# Editing an antibody Fv against an archaeal core-binding domain

The target is a core-binding (CB) domain-containing protein from Archaea: MAEEERKPFVEKCEAILDEFYDYLVDEKSLSERTANSHYQVIHIFNEFLARQTDVGDYSEVTKGIANTYFKQWYRRKVWGGPNIDRISITLKKFFLFLKEKKGIHNKKVLEE

The starting Fv, numbered sequentially along each chain: VH: EVQLVESGGGLVQPGGSLRLSCAASGYISRRALINWVRQAPGKGLEWVGWILVSNREPTYAADFKRRFTFSLDTSKSTAYLQMNSLRAEDTAVYYCAKQIYFGPGDPSGMDVWGQGTLVTVSS VL: DIQMTQSPSSLSASVGDRVTITCSASQDVRIGLNWYQQKPGKAPKVLIYFIKIELSGVPSRFSGSGSGTDFTLTISSLQPEDFATYYCQQTYDTPLTFGQGTKVEIK

Modelled complex:
Amino acid sequence: MAEEERKPFVEKCEAILDEFYDYLVDEKSLSERTANSHYQVIHIFNEFLARQTDVGDYSEVTKGIANTYFKQWYRRKVWGGPNIDRISITLKKFFLFLKEKKGIHNKKVLEE
Amino acid sequence: EVQLVESGGGLVQPGGSLRLSCAASGYISRRALINWVRQAPGKGLEWVGWILVSNREPTYAADFKRRFTFSLDTSKSTAYLQMNSLRAEDTAVYYCAKQIYFGPGDPSGMDVWGQGTLVTVSS
Amino acid sequence: DIQMTQSPSSLSASVGDRVTITCSASQDVRIGLNWYQQKPGKAPKVLIYFIKIELSGVPSRFSGSGSGTDFTLTISSLQPEDFATYYCQQTYDTPLTFGQGTKVEIK
Repeated sequence: MAEEERKPFVEKCEAILDEFYDYLVDEKSLSERTANSHYQVIHIFNEFLARQTDVGDYSEVTKGIANTYFKQWYRRKVWGGPNIDRISITLKKFFLFLKEKKGIHNKKVLEE
Repeated sequence: EVQLVESGGGLVQPGGSLRLSCAASGYISRRALINWVRQAPGKGLEWVGWILVSNREPTYAADFKRRFTFSLDTSKSTAYLQMNSLRAEDTAVYYCAKQIYFGPGDPSGMDVWGQGTLVTVSS
Repeated sequence: DIQMTQSPSSLSASVGDRVTITCSASQDVRIGLNWYQQKPGKAPKVLIYFIKIELSGVPSRFSGSGSGTDFTLTISSLQPEDFATYYCQQTYDTPLTFGQGTKVEIK
């Protein structure tokens, strides 16, 4: 029951992430290397949301989830991934992309 | 969640050919690698190669490069392994497995596997 | 090609034991190493890869360590469901290569 309710969100997240990559390369003119680094961070973030939270939409992500819990979990559980200092940059780019291209608003994550 | 199902295994004579299918259900990222891994009876795992979904670029382990060919049909969400000039030592369970490509030098793993399809090469 | 050598090839242990499996690479693979579990008649299942430890729902008793050429999988308290063959796999360079496997049996 709960797993089947999570499947649409997980599949949607994977598709949105591919669109984010295209946005970074095609619209923001980032190198493929830089876009890959952002892609990897969001891939890890999506796995974290799916496995460690009950978030069902990106609008539900809190500052606590994105900035505190994700980073603490990342330091503990992710070995060899992108530098943790880069995570905040990527999350801001991603949530701005969600607002601009997908109509998904999350003011809390975008605020400093 | 993506699921992978292999099919097309069976009994074939030495020198013969066989095409395996790996059908995906659910979304397959354009940045996925579809791996082929085989396991001879009672033996360990052996990587055959992979194909990158976005550009269909294959990479083969050296022993298979001349006899095996990977392809994709994205309209059917299916990867194929064409095996030619089969030998008795090709007898194995063949798995397909999904892996996300993060770029050159960034490691990843095969996080979704099919249940495998048995190929038996016997005279 | 990068050769992966596992030790031991097999072991027997009691429920509750701490089990350690090692994997050595013939050259530096940095952190590019994964661990898979395979139960008889089943496809392999990824246990540990540097990004995915928590994401796959793997029990906390499984942990990996190492870098470069020497890597270790540890099961801190062996459970009956951990009976399986374990494979390491380098993902630093193609061709991807697996260790020969370690069969874990429960006494």

All structures and binding effects here are computed predictions, not measurements.

## 1. Heavy-chain Phe102→Met

If Phe102→Met goes ahead, the current lead, here the starting design, is predicted to remain the better binder. Phe102 sits in CDR-H3 and rests against target Tyr39, Gln40 and His43, which lie together on a helix. The methionine variant cannot be placed reliably on the target, so there are no new contacts to compare. Methionine is hydrophobic but flexible, and it probably cannot replace a flat ring beside two aromatic neighbors. Phe102 stays.

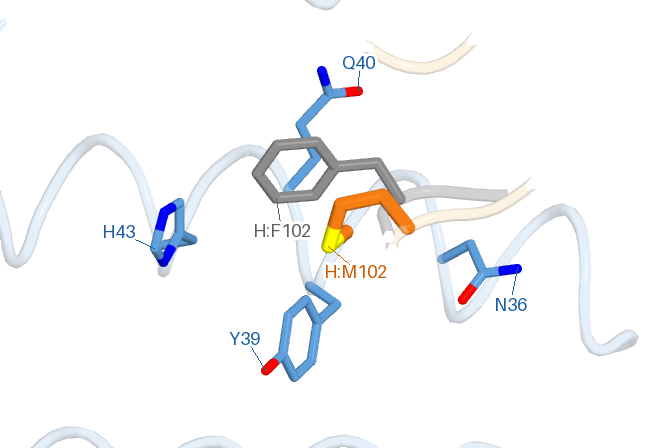
Heavy-chain Phe102→Met with target Asn36, Tyr39, Gln40 and His43, showing the old side chain in gray, the new one in orange and target residues in blue. Dashes in these pictures mark polar contacts in a single prediction; a bond that most other predictions lack is treated as absent in the text.

## 2. Heavy-chain Ile100→Gly

With Ile100→Gly in place, the target is predicted to be engaged far worse than by the current lead. This CDR-H3 isoleucine only grazes target Tyr39 and His43, yet without it the binding mode becomes uncertain. Such light contact hardly explains so large a loss. Glycine removes a branched side chain and frees the backbone, so it may let the loop carrying heavy-chain Phe102 lose its shape. The edit is dropped.

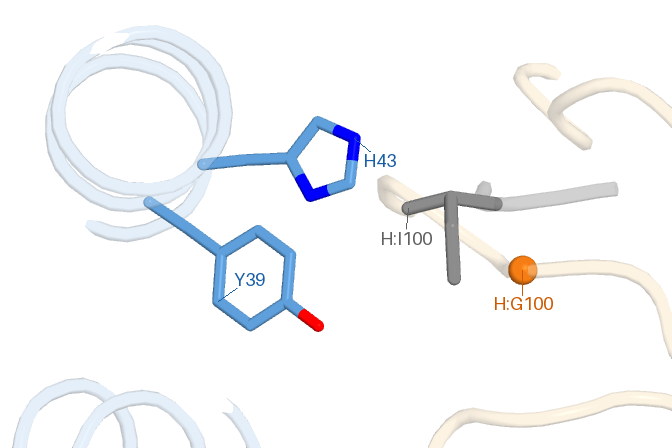
Heavy-chain Ile100→Gly with target Tyr39 and His43.

## 3. Heavy-chain Asp106→Ser

The modeled complex suggests that Asp106→Ser tightens binding relative to the current lead. The aspartate, also in CDR-H3, just brushes target Gln40, and the serine makes no consistent contact with the target, so no new interaction accounts for the gain. A carboxylate is costly to pull away from water without a good partner, and a small neutral side chain may spare that cost. This variant becomes the current lead.

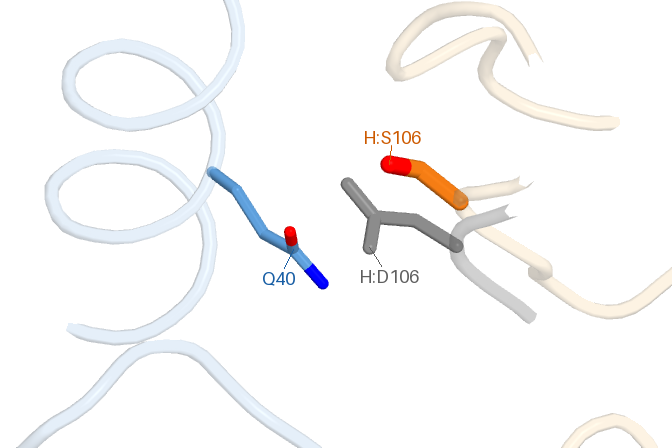
Heavy-chain Asp106→Ser with target Gln40.

## 4. Heavy-chain Gly103→Ser

Bearing Gly103→Ser, the binder is expected to hold the target far less strongly than the current lead does. Gly103 follows Phe102 in CDR-H3 and makes only glancing contact with target Asn36. With serine there, no trustworthy arrangement of the complex emerges. Glycine fits tight spaces and allows backbone angles that other residues resist, so even a small side chain could crowd the helix or distort the loop. Gly103 is retained.

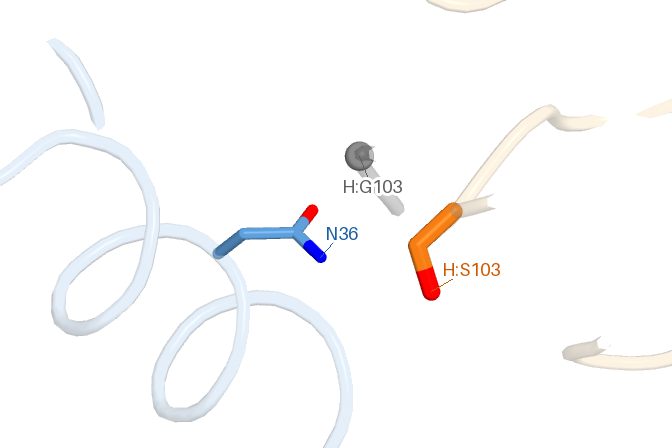
Heavy-chain Gly103→Ser with target Asn36.

## 5. Light-chain Leu55→Asn

The Leu55→Asn variant should bind about as well as the current lead, according to the prediction. Leu55, in CDR-L2, leans against target Arg51, whereas asparagine only skims it. Swapping a hydrophobic side chain for a polar one of similar size makes little difference, which suggests that the leucine's packing contributes little. The current lead keeps Leu55.

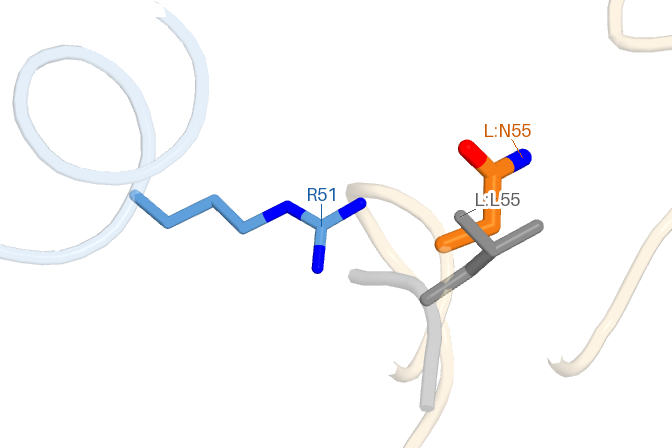
Light-chain Leu55→Asn with target Arg51.

## 6. Heavy-chain Pro107→Thr

If Pro107→Thr goes ahead, the current lead is predicted to be outperformed as a binder. Neither residue keeps up any contact with the target from this CDR-H3 position, but the binder shifts in how it sits. Heavy-chain Ile100 now presses against target His43, heavy-chain Ser106 hydrogen-bonds to target Gln40, and light-chain Tyr49 hydrogen-bonds to target His43.

The benefit therefore looks indirect. Proline restricts the backbone, and replacing it may let the loop and its neighbors settle more closely onto the helix. Thr107 joins Ser106 in the current lead.

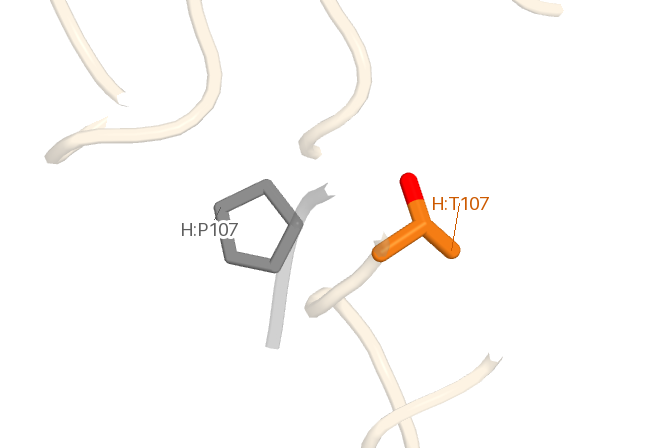
Heavy-chain Pro107→Thr, with the old binder laid onto the new pose and no target residue near enough to draw.

## 7. Heavy-chain Arg31→Glu

With Arg31→Glu in place, predicted binding is far worse than for the current lead. This CDR-H1 arginine lies against target Tyr21 and Tyr39 and hydrogen-bonds to target Tyr21 and Asn36. The glutamate variant has no dependable placement on the target.

Arginine's flat, positive guanidinium group suits aromatic rings and donates hydrogen bonds. Glutamate is shorter, cannot donate in the same way, and brings negative charge toward a region that includes target Asp18 and Asp22. Any of these differences could contribute, and Arg31 stays.

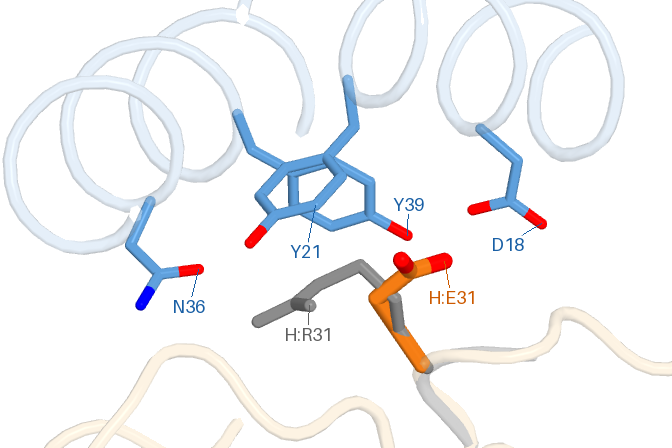
Heavy-chain Arg31→Glu, with the variant laid onto the earlier design's pose beside target Asp18, Tyr21, Asn36 and Tyr39.

## 8. Heavy-chain Phe102→Ser

The modeled complex suggests that Phe102→Ser greatly loosens binding compared with the current lead. At this stage Phe102 covers target Tyr39, Gln40 and His43, and its backbone hydrogen-bonds to target Asn36. How the serine variant would sit is unresolved. Serine is much too small to span that patch, and together with the methionine result this points to a need for the ring. The edit is discarded.

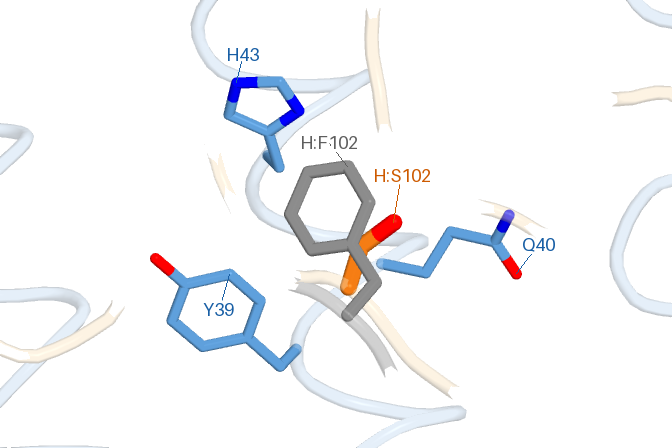
Heavy-chain Phe102→Ser with target Tyr39, Gln40 and His43.

## 9. Light-chain Leu55→Tyr

Bearing Leu55→Tyr, the binder is predicted to hold the target more strongly than the current lead does. In the current lead, Leu55 forms a backbone hydrogen bond to target Arg51. Tyrosine preserves that bond and adds packing against target Glu47. Its longer, broader side chain plausibly reaches surface that neither leucine nor asparagine covers, while the hydroxyl suits polar surroundings. Tyr55 is carried forward with heavy-chain Ser106 and Thr107.

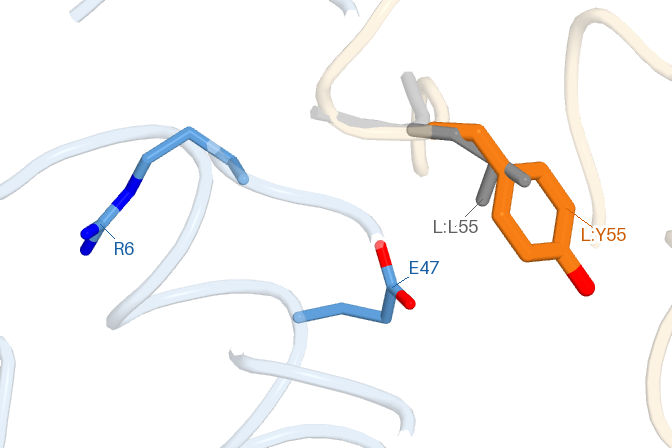
Light-chain Leu55→Tyr with target Arg6 and Glu47.

## 10. Light-chain Tyr49→Leu

The Tyr49→Leu variant is expected to bind far less tightly than the current lead. Tyr49 is a framework residue just before CDR-L2 that hydrogen-bonds to target His43. Leucine has no hydroxyl and makes no lasting target contact.

The changes spread further. Light-chain Phe50 and Ile53 lose their packing against target Gln40 and Ile44, respectively, and heavy-chain Val2 loses its backbone hydrogen bond to target Glu11. Heavy-chain Lys98 gains a salt bridge with target Glu14, but heavy-chain Asp111 also comes close to that like charge. Tyr49 seems to help seat the wider interface, and it is kept.

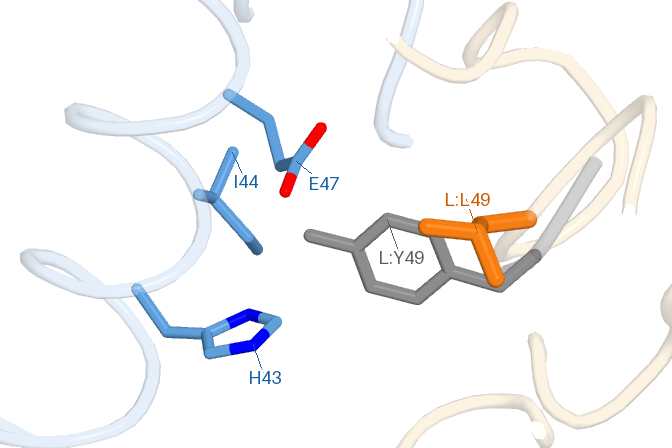
Light-chain Tyr49→Leu with target His43, Ile44 and Glu47.

## 11. Light-chain Ile31→Arg

If Ile31→Arg goes ahead, it is predicted to roughly match the current lead. Ile31, in CDR-L1, rests against Trp79 in a target loop. Arginine maintains that contact, extends it to target Gly80 and hydrogen-bonds to target Gln40. Elsewhere, heavy-chain Arg31 gains a hydrogen bond to target Tyr21, and light-chain Lys52 gains one to the backbone of target Arg76.

These additions bring no clear benefit, perhaps because ordering and desolvating a long, charged side chain costs about as much as it returns. The current lead keeps light-chain Ile31.

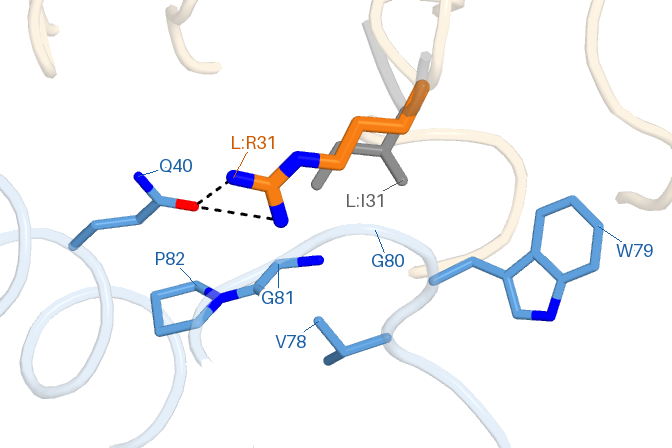
Light-chain Ile31→Arg with target Gln40, Val78, Trp79, Gly80, Gly81 and Pro82.

## 12. Heavy-chain Phe102→Gln

With Phe102→Gln in place, the target is predicted to be engaged far worse than by the current lead. Glutamine lies against the same target Tyr39, Gln40 and His43 as phenylalanine, and even hydrogen-bonds to the last two. Heavy-chain Lys98 also gains a salt bridge with target Glu14. However, heavy-chain Ile100 comes away from target His43, and light-chain Ser56 from target Ala50.

Hydrogen bonds here apparently cannot replace a rigid aromatic face. Methionine, serine and glutamine all lack one and all fall short, so Phe102 remains.

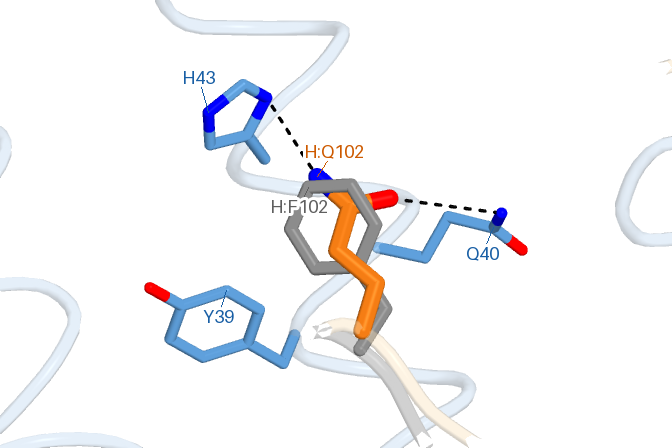
Heavy-chain Phe102→Gln with target Tyr39, Gln40 and His43.

## 13. Light-chain Tyr55→His

The modeled complex suggests that Tyr55→His loosens binding relative to the current lead. Histidine retains the backbone hydrogen bond to target Arg51 but gives up the packing against target Glu47. Neighboring light-chain Ser56 also loses contact with target Ala50 and Arg51.

Heavy-chain Arg31 gains a hydrogen bond to target Tyr21, and heavy-chain Lys98 a salt bridge with target Glu14, without making up the difference. A ring alone seems insufficient at this position, and tyrosine's greater reach is the likely advantage. Tyr55 stays.

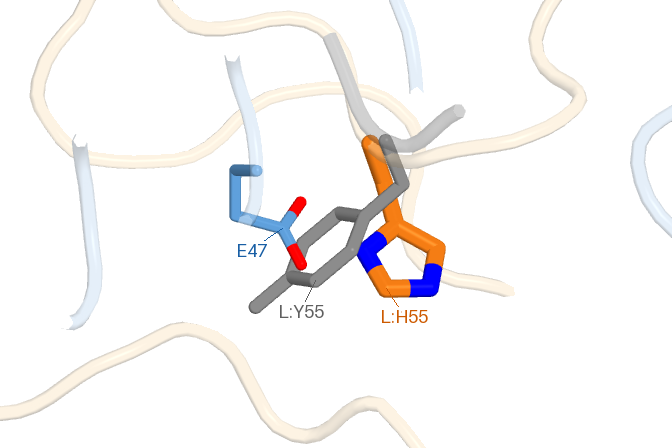
Light-chain Tyr55→His with target Glu47.

## 14. Heavy-chain Ser29→Asp

Bearing Ser29→Asp, the binder is predicted to grip the target far less strongly than the current lead does. Ser29, in CDR-H1, hydrogen-bonds to target Asp18. Aspartate replaces that bond with two negative charges close together, and heavy-chain Asp111 likewise ends up near target Glu14.

Heavy-chain Val2 loses its backbone hydrogen bond to target Glu11, while heavy-chain Tyr27 and light-chain Tyr55 lose their packing against target Glu14 and Glu47, respectively. Light-chain Lys52 does gain a hydrogen bond to the backbone of target Arg76. Repulsion from the acidic helix probably unsettles the whole fit, and the edit is dropped.

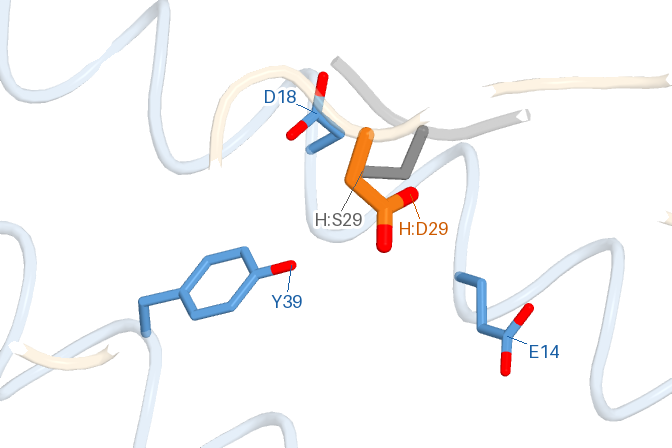
Heavy-chain Ser29→Asp with target Glu14, Asp18 and Tyr39.

## 15. Light-chain Ile31→Tyr

The Ile31→Tyr variant should, by prediction, bind about as well as the current lead. Tyrosine lies against target Trp79 just as isoleucine does and adds no other contact. Isoleucine, arginine and tyrosine all offer nonpolar surface to the tryptophan, which may be all this position needs. The current lead is unchanged.

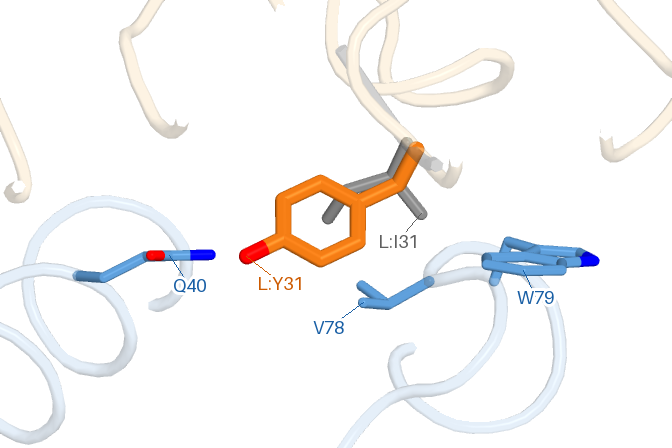
Light-chain Ile31→Tyr with target Gln40, Val78 and Trp79.

## 16. Light-chain Arg30→Lys

If Arg30→Lys goes ahead, the current lead is expected to be about equaled as a binder. Neither side chain has a persistent target contact from this CDR-L1 position, and the positive charge is conserved, so a neutral result is reasonable. On the heavy chain, Arg31 gains a hydrogen bond to target Tyr21, Lys98 forms a salt bridge with target Glu14, and Ile100 meets that same glutamate, all without an evident payoff. Light-chain Arg30 is retained.

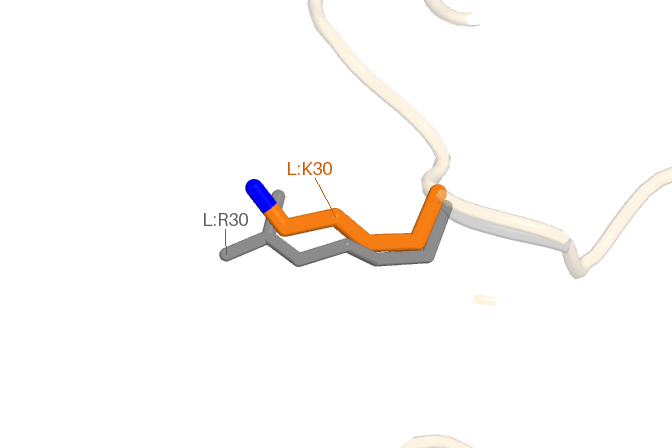
Light-chain Arg30→Lys, with no target residue near enough to draw.

## The final design

The best design comes from variant 9 and carries heavy-chain Asp106→Ser + Pro107→Thr + light-chain Leu55→Tyr. It is predicted to bind far better than the starting design, and its interface is modeled with confidence.

Its sequence is: VH: EVQLVESGGGLVQPGGSLRLSCAASGYISRRALINWVRQAPGKGLEWVGWILVSNREPTYAADFKRRFTFSLDTSKSTAYLQMNSLRAEDTAVYYCAKQIYFGPGSTSGMDVWGQGTLVTVSS VL: DIQMTQSPSSLSASVGDRVTITCSASQDVRIGLNWYQQKPGKAPKVLIYFIKIEYSGVPSRFSGSGSGTDFTLTISSLQPEDFATYYCQQTYDTPLTFGQGTKVEIK

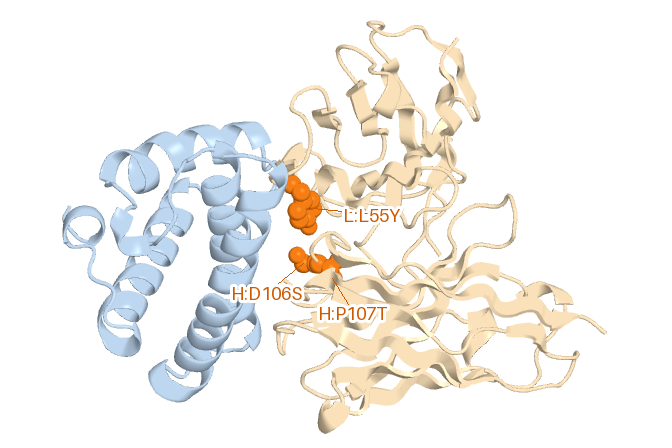
The whole final complex, with the target in pale blue, the binder in pale orange and the side chains that differ from the start as orange spheres.

## What this target wants from a binder

At the helical patch of target Tyr39, Gln40 and His43, the predictions favor an aromatic ring at heavy-chain 102, supported by Ile100 and Gly103. They also favor a small neutral serine at heavy-chain 106 and threonine over proline at 107. Light-chain Tyr49 supplies a hydrogen bond to target His43 that leucine cannot.

Along the target's acidic stretch from Glu11 to Asp22, the predictions favor hydrogen-bond donors and positive charge. Heavy-chain Ser29 bonds to target Asp18, and heavy-chain Arg31 reaches across to target Tyr21, Asn36 and Tyr39. Heavy-chain Tyr27 and Arg30 also engage this stretch, though neither is varied here.

CDR-L2 covers target Ile44, Glu47, Arg51 and Lys77, and tyrosine is the preferred residue among those tried at light-chain 55. Light-chain 31, beside target Trp79, accepts quite different bulky side chains, and light-chain 30 takes either arginine or lysine.

The predictions argue against acidic residues at heavy-chain 29 and 31, stripping the side chain from heavy-chain 100, adding one at heavy-chain 103, and trading the ring of heavy-chain Phe102 for a small or flexible side chain, even one that makes extra hydrogen bonds.